Mutating a minibinder against an AMIN-like domain

A phenylalanine sits just ahead of a strand in the target, an AMIN-like domain-containing protein from Nocardiaceae, and side chains of a 76-residue minibinder gather around its ring.

Target sequence: MPAVPATDVPSPGGGGPTAAVDDVRIEIDADTGIERVVYLFDGSGVPFWKAGYVAEAVPYGGGPTLPVTGRAIMQVDIMGTALPARRLYDTATPLAGPDRSRVTQLFLLPDTRDVNGTTQSFIGLRAEPAQFEIVTVEDPPQLIIEFR

Starting binder: MIKLFQVEDENGNWWYMQNSEEQYEAAVKKLKELYPDVKLRDVYFQYNPKSGWSYLKIPKLDKYLAVSPDLEVVER

Folding the sequences together gives this model.
């Protein structure tokens, strides 16, 4: 009598075949001072992701490092993304942070073939924040990085 | 305990992830057993707080390792 696994393996969710970064926003909550970088996704669910501080903004596809301003750079990779229906941002025109935000700018590189459809992004920070949190939301699918 | 913690890849880069450290370590151990040529910089992680399962995706192979709350690792 062969053993059958005791537990069904739940699917991870997110990262479906049509997941794409639909929009990116940089927001400040005026009441709390919490600042958010929000990645909004097409499709169902939030893709797999990684986030980390890096010394330089190095594109996976090659070319020169990106001129991200600030004292710190957070790289956020989002895997398994489809090409967006339209180009939202490019390496020449980063998304600017709001006035007085600790976020200076965000570069978004959605077309990275070396990492199987990974959308690469770099968040410039005026100073390394005291703390941050990463939150996922499913309806609509979002990845949110909160700086406090 | 599930928390945001740092892990170091083979290039000395630190990555933040939301996971249990034990589930992360179990997945990486299994990864090295099954796919010793796959590098940590080339894999991605996800944790599901509702089920308590964590996942290590290997994009080049279109596979993932699922880790139960009891640290059982299953390849899919």
């Amino acid at each position: 009598m062969p053993a059958v696994p005791a537990t069904d393996v739940p699917s991870p969710g997110g990262g479906g075949p049509t997941a794409a970064v639909d929009d990116v926003r940089i927001e400040i909550d005026a009441d709390t001072g919490i600042e958010r970088v929000v990645y909004l996704f097409d499709g169902s669910g939030v893709p797999f992701w990684k986030a980390g501080y890096v010394a330089e903004a190095v594109p996976y596809g090659g070319g020169p490092t990106l001129p991200v301003t600030g004292r710190a750079i957070m790289q956020v990779d989002i895997m398994g993304t489809a090409l967006p229906a339209r180009r939202l941002y490019d390496t020449a025109t980063p998304l600017a942070g709001p006035d007085r935000s600790r976020v200076t700018q965000l570069f978004l590189l959605p077309d990275t073939r070396d990492v199987n459809g990974t959308t690469q992004s770099f968040i410039g920070l005026r100073a390394e924040p005291a703390q941050f949190e990463i939150v996922t939301v499913e309806d609509p699918p979002q990845l949110i990085i909160e700086f406090r | 305990m599930i928390k945001l913690f740092q892990v170091e890849d083979e290039n000395g880069n630190w990555w933040y992830m939301q996971n249990s450290e034990e589930q992360y370590e179990a997945a990486v151990k299994k990864l090295k057993e099954l796919y010793p040529d796959v590098k940590l910089r080339d894999v991605y992680f996800q944790y599901n707080p509702k089920s308590g399962w964590s996942y290590l995706k290997i994009p080049k192979l279109d596979k993932y390792l699922a880790v139960s709350p009891d640290l059982e690792v299953v390849e899919r």

That phenylalanine is F48. Binder strand 2 pairs with the target backbone at A51, strand 3 lies against target F48, W49, K50 and M79, and strands 4 to 6 meet a target loop running from V9 to P12. The structures and binding effects described here are computed predictions, presumably reasonable but not measured. Each candidate is built on the current lead and compared with it, beginning with the starting binder.

Candidate 1. As far as binding the target goes, M17Y with V43Y is predicted to be highly beneficial. In a binder loop, V43 only grazes target K50, whereas Y43 forms a backbone hydrogen bond to it. Position 17, on strand 2, remains marginal. The tyrosines may help shape the binder's backbone, though neither can be credited alone. This becomes the current lead.

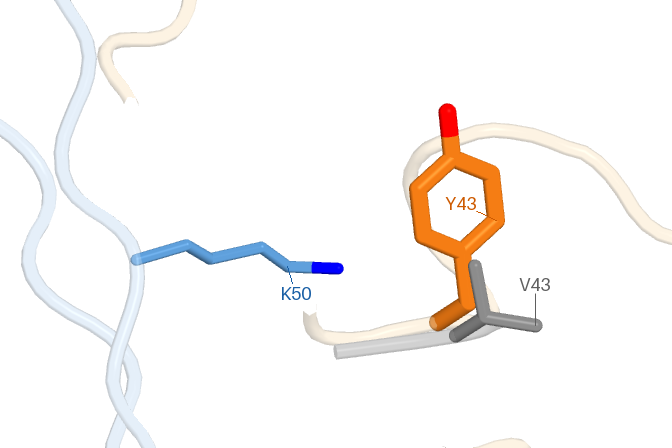
V43Y beside target K50, with the old side chain gray, the new one orange and the target blue. The close-ups each come from a single predicted structure, whose polar contacts are dashed; the text counts only contacts that most of the models share.

Candidate 2. Once Q18F and L40Y are introduced, the binder is expected to hold the target far more loosely. Q18, on strand 2, hydrogen-bonds to the backbone of target I134, which a phenylalanine side chain cannot do. Loop position 40 loses its backbone hydrogen bond to target K50. Neither new residue finds a steady contact, the binder shifts, and both mutations are dropped.

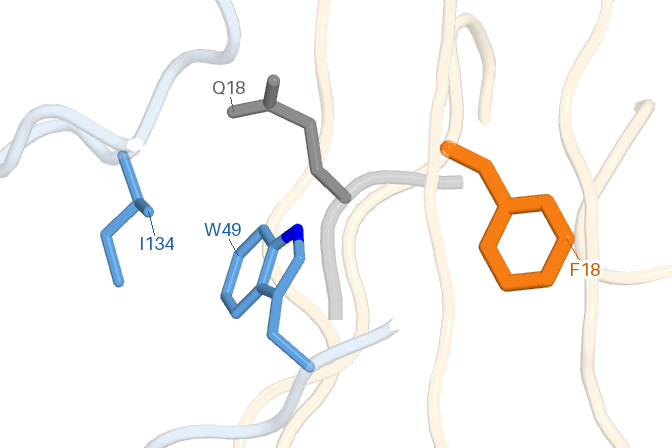
Q18F with target W49 and I134.

Candidate 3. With W15Y and Y43L in place, predicted binding is weaker than for the current lead, which stays. Binder W15 spreads over target K50, A51, G52, V54 and Q75. Y15 instead takes over contacts typical of binder Y16, including the backbone bond with target A51, suggesting that strand 2 slips by a residue. L43 also loses the hydrogen bond to target K50.

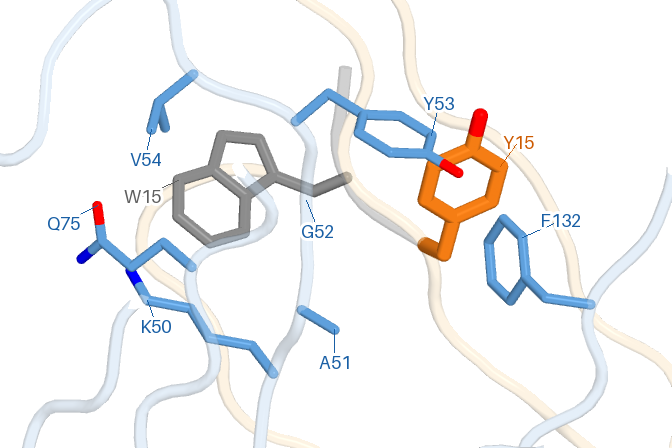
W15Y with target K50 through V54, Q75 and F132.

Candidate 4. Computed for binder mutations K50Y and V74M: much weaker binding. The binder's own K50, in a loop, gives up a salt bridge with target E138, and the uncharged tyrosine rests on target G15. On strand 6, V74 sits against target V9, but the longer methionine merely brushes that region. The binder changes position, and the pair is discarded.

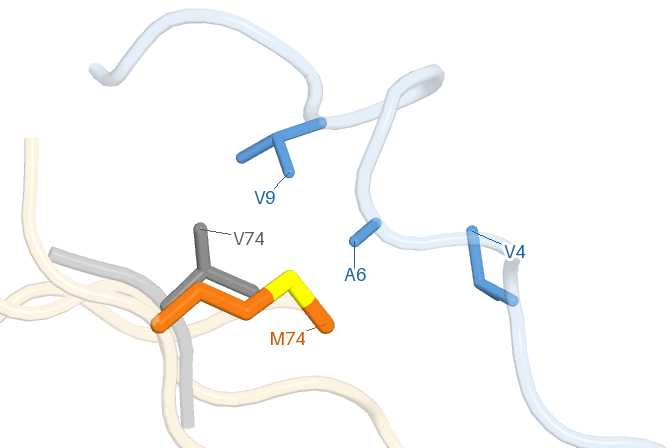
V74M with target V4, A6 and V9, the old binder laid onto the new pose.

Candidate 5. What Y17Q and L40V do to modelled binding is reduce it sharply. Binder position 17 loses a faint touch on target K50, while V40 keeps its backbone hydrogen bond to that lysine. Contacts with target V54 and N116 disappear elsewhere, but these changes hardly explain so large a drop. The current lead stands.

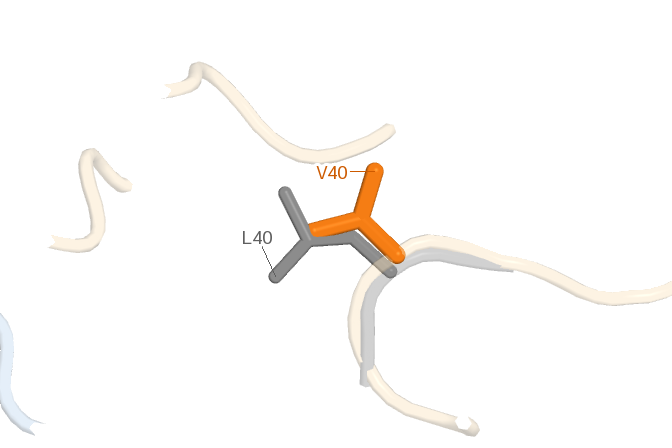
L40V, with no target residue near enough to be drawn.

Candidate 6. The R41S and Y44F mutations enhance predicted affinity, and both are carried forward. Loop residue S41 keeps the backbone hydrogen bond to target K50 but sheds the arginine's contact with target Y60. On strand 3, F44 meets the same target residues as Y44: F48, W49, K50, D77, I78 and M79. The tyrosine's initial hydrogen bond to target D77 has been absent since candidate 1, so removing an unpartnered hydroxyl may suit this largely nonpolar patch.

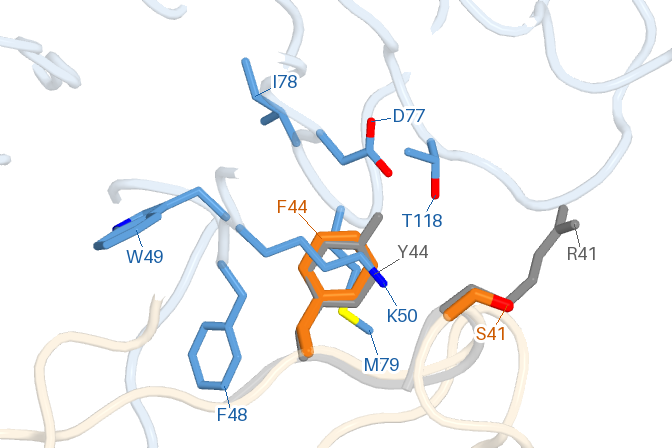
Y44F and R41S with target F48, W49, K50, D77, I78 and M79.

Candidate 7. For binding to the target, W14I with N48D is predicted to be neutral. Binder position 14 pairs with target Y53 through its backbone, which isoleucine can do as well as tryptophan. Position 48, on strand 3, only skims target S11 and P12 with either side chain. Neither mutation is kept.

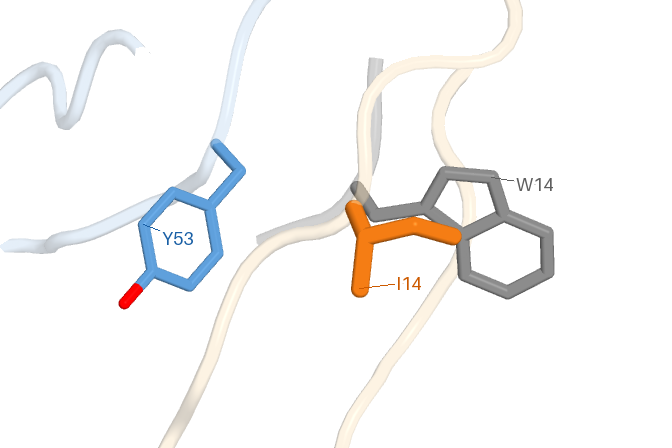
W14I beside target Y53.

Candidate 8. Once A66V and R76F are made, the modelled binder holds the target more loosely. Position 66, on strand 5, stays at the fringe of target V9. R76, on strand 6, lies against V9 and hydrogen-bonds to the backbone of target A6, whereas F76 has no lasting contact. A flexible polar side chain may fit this end better, and the current lead is retained.

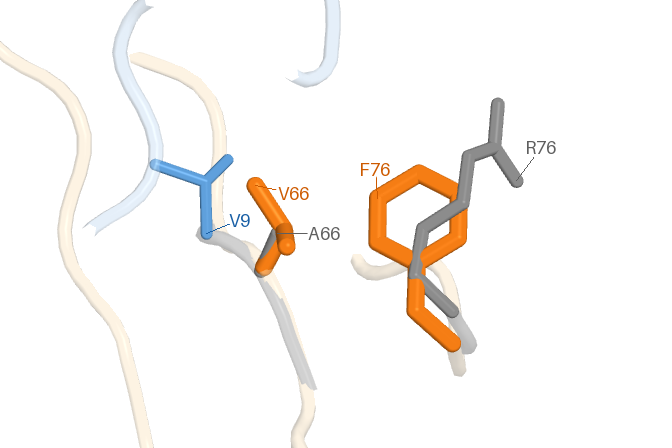
R76F and A66V with target V9, the old binder laid onto the new pose.

Candidate 9. With F44I and K60N in place, computed binding is far weaker than for the current lead. Binder I44 no longer reaches target D77 and I78 as the ring does. In a binder loop, N60 loses the lysine's salt bridge and hydrogen bond with target D114 and its contact with target N116. An underfilled patch and a missing charge could both contribute. The pair is dropped.

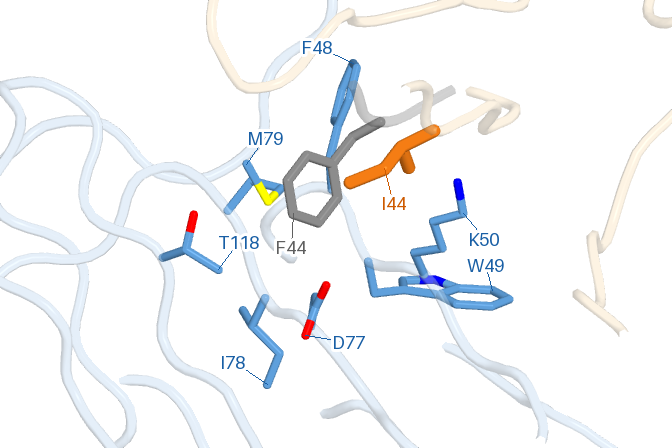
F44I with target F48, W49, K50, D77, I78 and M79.

Candidate 10. The computed result for W15N and Y55F is weaker binding, so neither is kept. The small N15 scarcely reaches the target strand that tryptophan covers. On binder strand 4, F55 still lies against target S11, P12 and F48, but lacks the hydroxyl that bonds to the backbone of P10 and S11. Unlike the hydroxyl removed at position 44, this one has partners, so its loss may be costly.

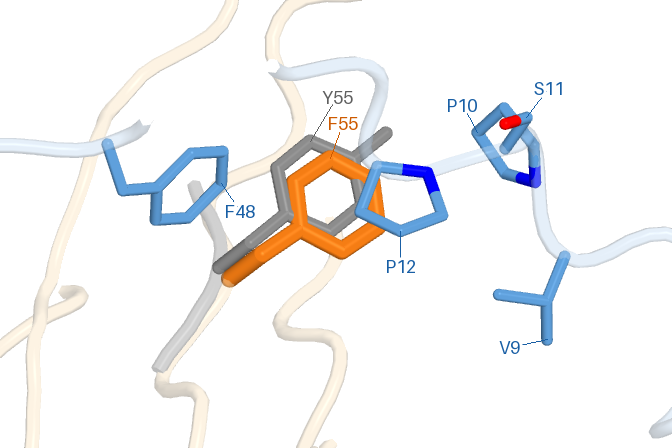
Y55F with target V9 through P12 and F48.

Candidate 11. What N13M and F44W do to predicted binding is essentially nothing. On strand 2, M13 extends from target V54 to G52 and Q75, while W44 keeps the phenylalanine's contacts and adds target T118. However, binder W15 loses target G52 and Q75, and binder W14 no longer pairs with target Y53. Gains and losses may cancel, and the current lead stays.

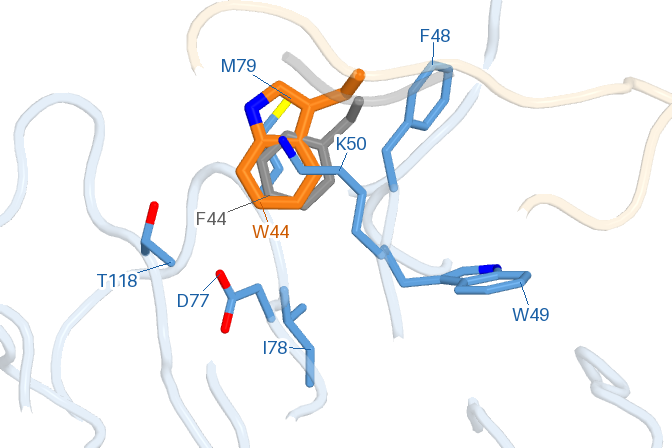
F44W with target F48, W49, K50, M79 and T118.

Candidate 12. The Y55Q and E72D mutations reduce expected affinity and are set aside. Binder Q55 retains target F48 but loses the packing and hydrogen bonds along target P10 to P12. On strand 6, D72 gives up only glancing contacts with target A3 and V4. Polarity alone seems a poor substitute for tyrosine, whose ring both packs and positions its hydroxyl.

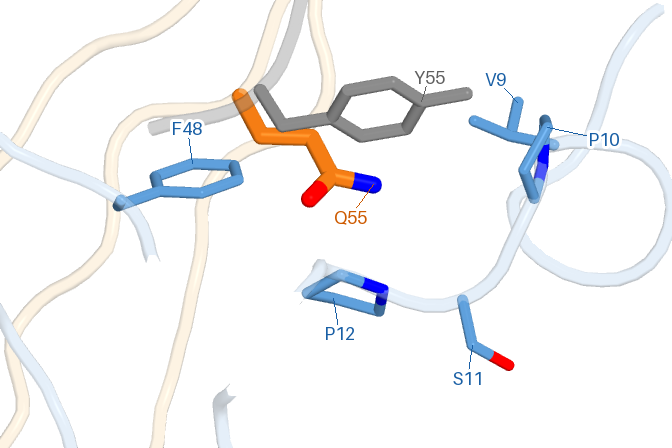
Y55Q with target V9 through P12 and F48.

Candidate 13. As far as binding goes, W14K with Y16F is predicted to be beneficial, and both join the current lead. These strand 2 residues keep their backbone bonds with target Y53 and A51, respectively. F16 stays against target Y53 and F132 and adds G52, a surface that may prefer a plain ring. Elsewhere, binder N13 gains a hydrogen bond to the backbone of target A55, and binder K50 forms its salt bridge with target E138.

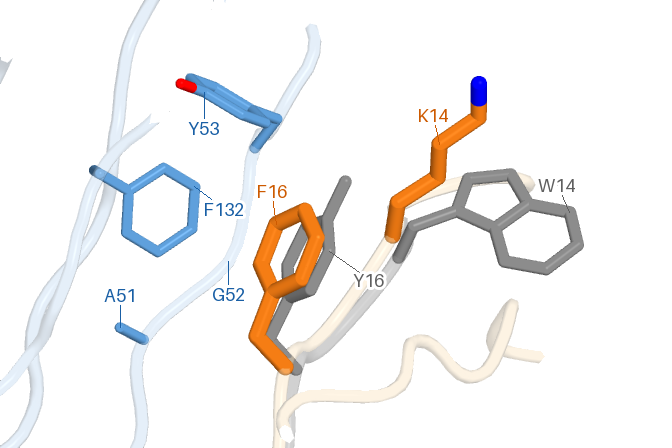
Y16F and W14K with target A51, G52, Y53 and F132.

Candidate 14. Once F16W and Y43D are introduced, the binder is predicted to bind much more loosely. W16 keeps the phenylalanine's contacts, but nearby N13 and K14 let go of target Y53 to A55, perhaps because the bulkier ring disturbs strand pairing. Binder D43 loses the backbone hydrogen bond to target K50, despite its complementary charge. The current lead is unchanged.

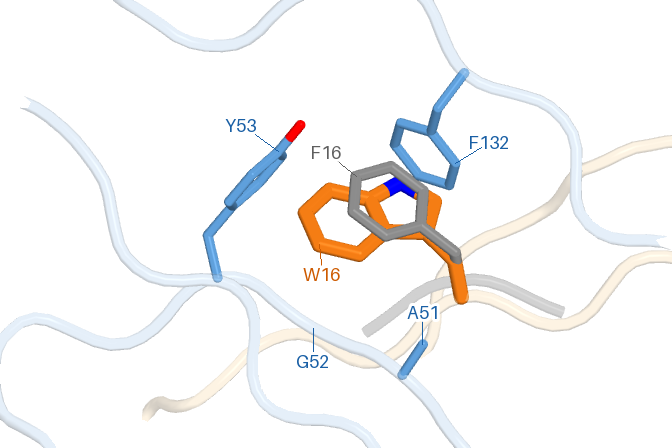
F16W with target A51, G52, Y53 and F132.

Candidate 15. With N48K and K57I in place, modelled binding is weaker than for the current lead, which is retained. Binder K48 gains a contact with target F48. On strand 4, K57 stretches across target P12, F48 and M79, but I57 misses P12. Lysine's long hydrocarbon stem may span this surface better than a short, branched side chain.

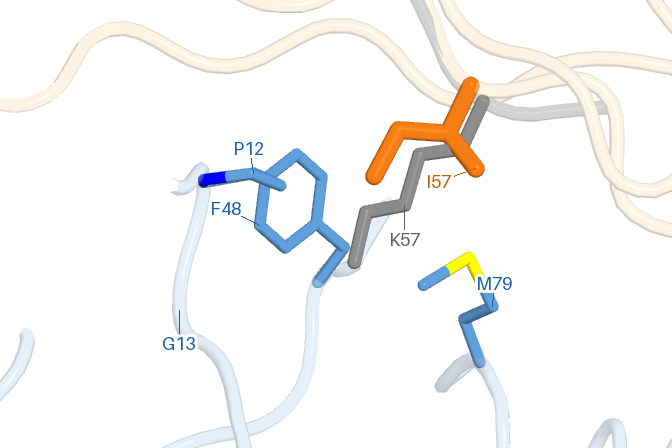
K57I with target P12, G13, F48 and M79.

Candidate 16. Computed for D42Y and P59W, both in binder loops: weaker binding. Position 42 hardly meets target K50 either way. P59 rests on target M79 and N116, while W59 trades M79 for target Y60 and V115. Hydrogen bonds to target A55 and K50 vanish elsewhere, suggesting that the added bulk unsettles the fit. Neither mutation goes forward.

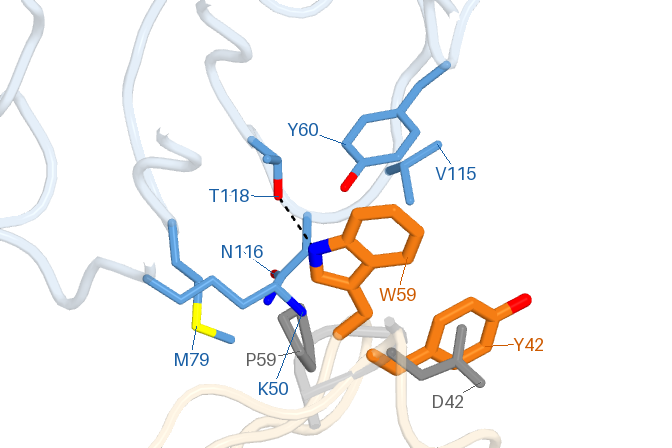
P59W and D42Y with target K50, Y60, M79, V115 and N116.

Candidate 17. What K57Y and V74E do to expected binding is reduce it greatly. Binder Y57 gains a hydrogen bond to target N116 but loses P12, and E74 leaves target V9 for V4. Binder W53 also loses target V9 and P10. New hydrogen bonds to target D8 apparently cannot replace this nonpolar packing, and the pair is discarded.

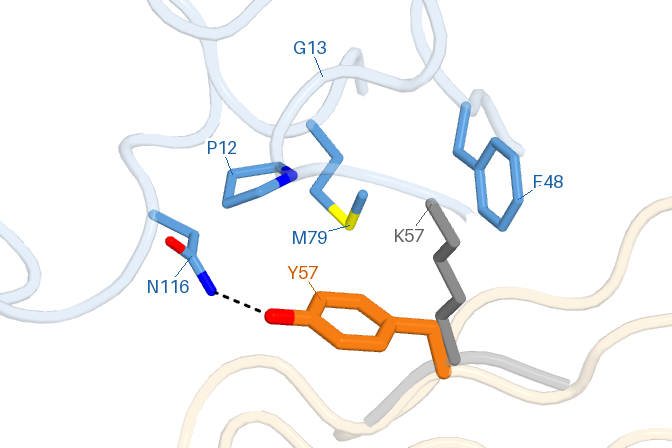
K57Y with target P12, F48, M79 and N116.

The best design overall is candidate 13, carrying W14K, Y16F, M17Y, R41S, V43Y and Y44F. It is predicted to bind far better than the starting binder, and its interface is modelled with confidence.

Final binder: MIKLFQVEDENGNKWFYQNSEEQYEAAVKKLKELYPDVKLSDYFFQYNPKSGWSYLKIPKLDKYLAVSPDLEVVER

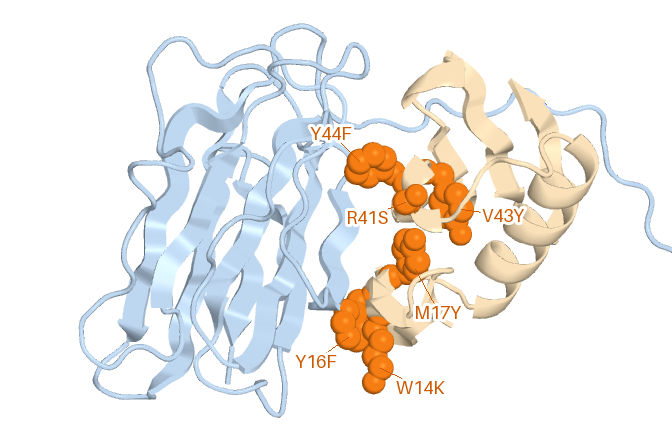
The final complex, with the target pale blue, the binder pale orange and side chains that differ from the start as orange spheres.

The predictions favor a binder that pairs strand 2 with target A51 and Y53 and offers target K50 backbone hydrogen bonds from positions 40, 41 and 43. Because the mutations come in pairs, individual preferences are inferences. Along strand 2, they point to tryptophan at 15, phenylalanine at 16 and glutamine at 18, while 14 tolerates varied side chains. In the loop, leucine at 40 and tyrosine at 43 fare best. Position 44 appears to need an aromatic ring between target F48 and M79, with no hydroxyl required.

Against the target's V9 to P12 loop, the predictions favor binder W53, both the ring and hydroxyl of Y55, the long stem of K57, a compact V74 and a flexible R76. They also favor keeping binder K50 and K60 near target E138 and D114. They disfavor added bulk at 40, 59 and 74, and changes that slide the paired strand or give up packing on target V9 and P12.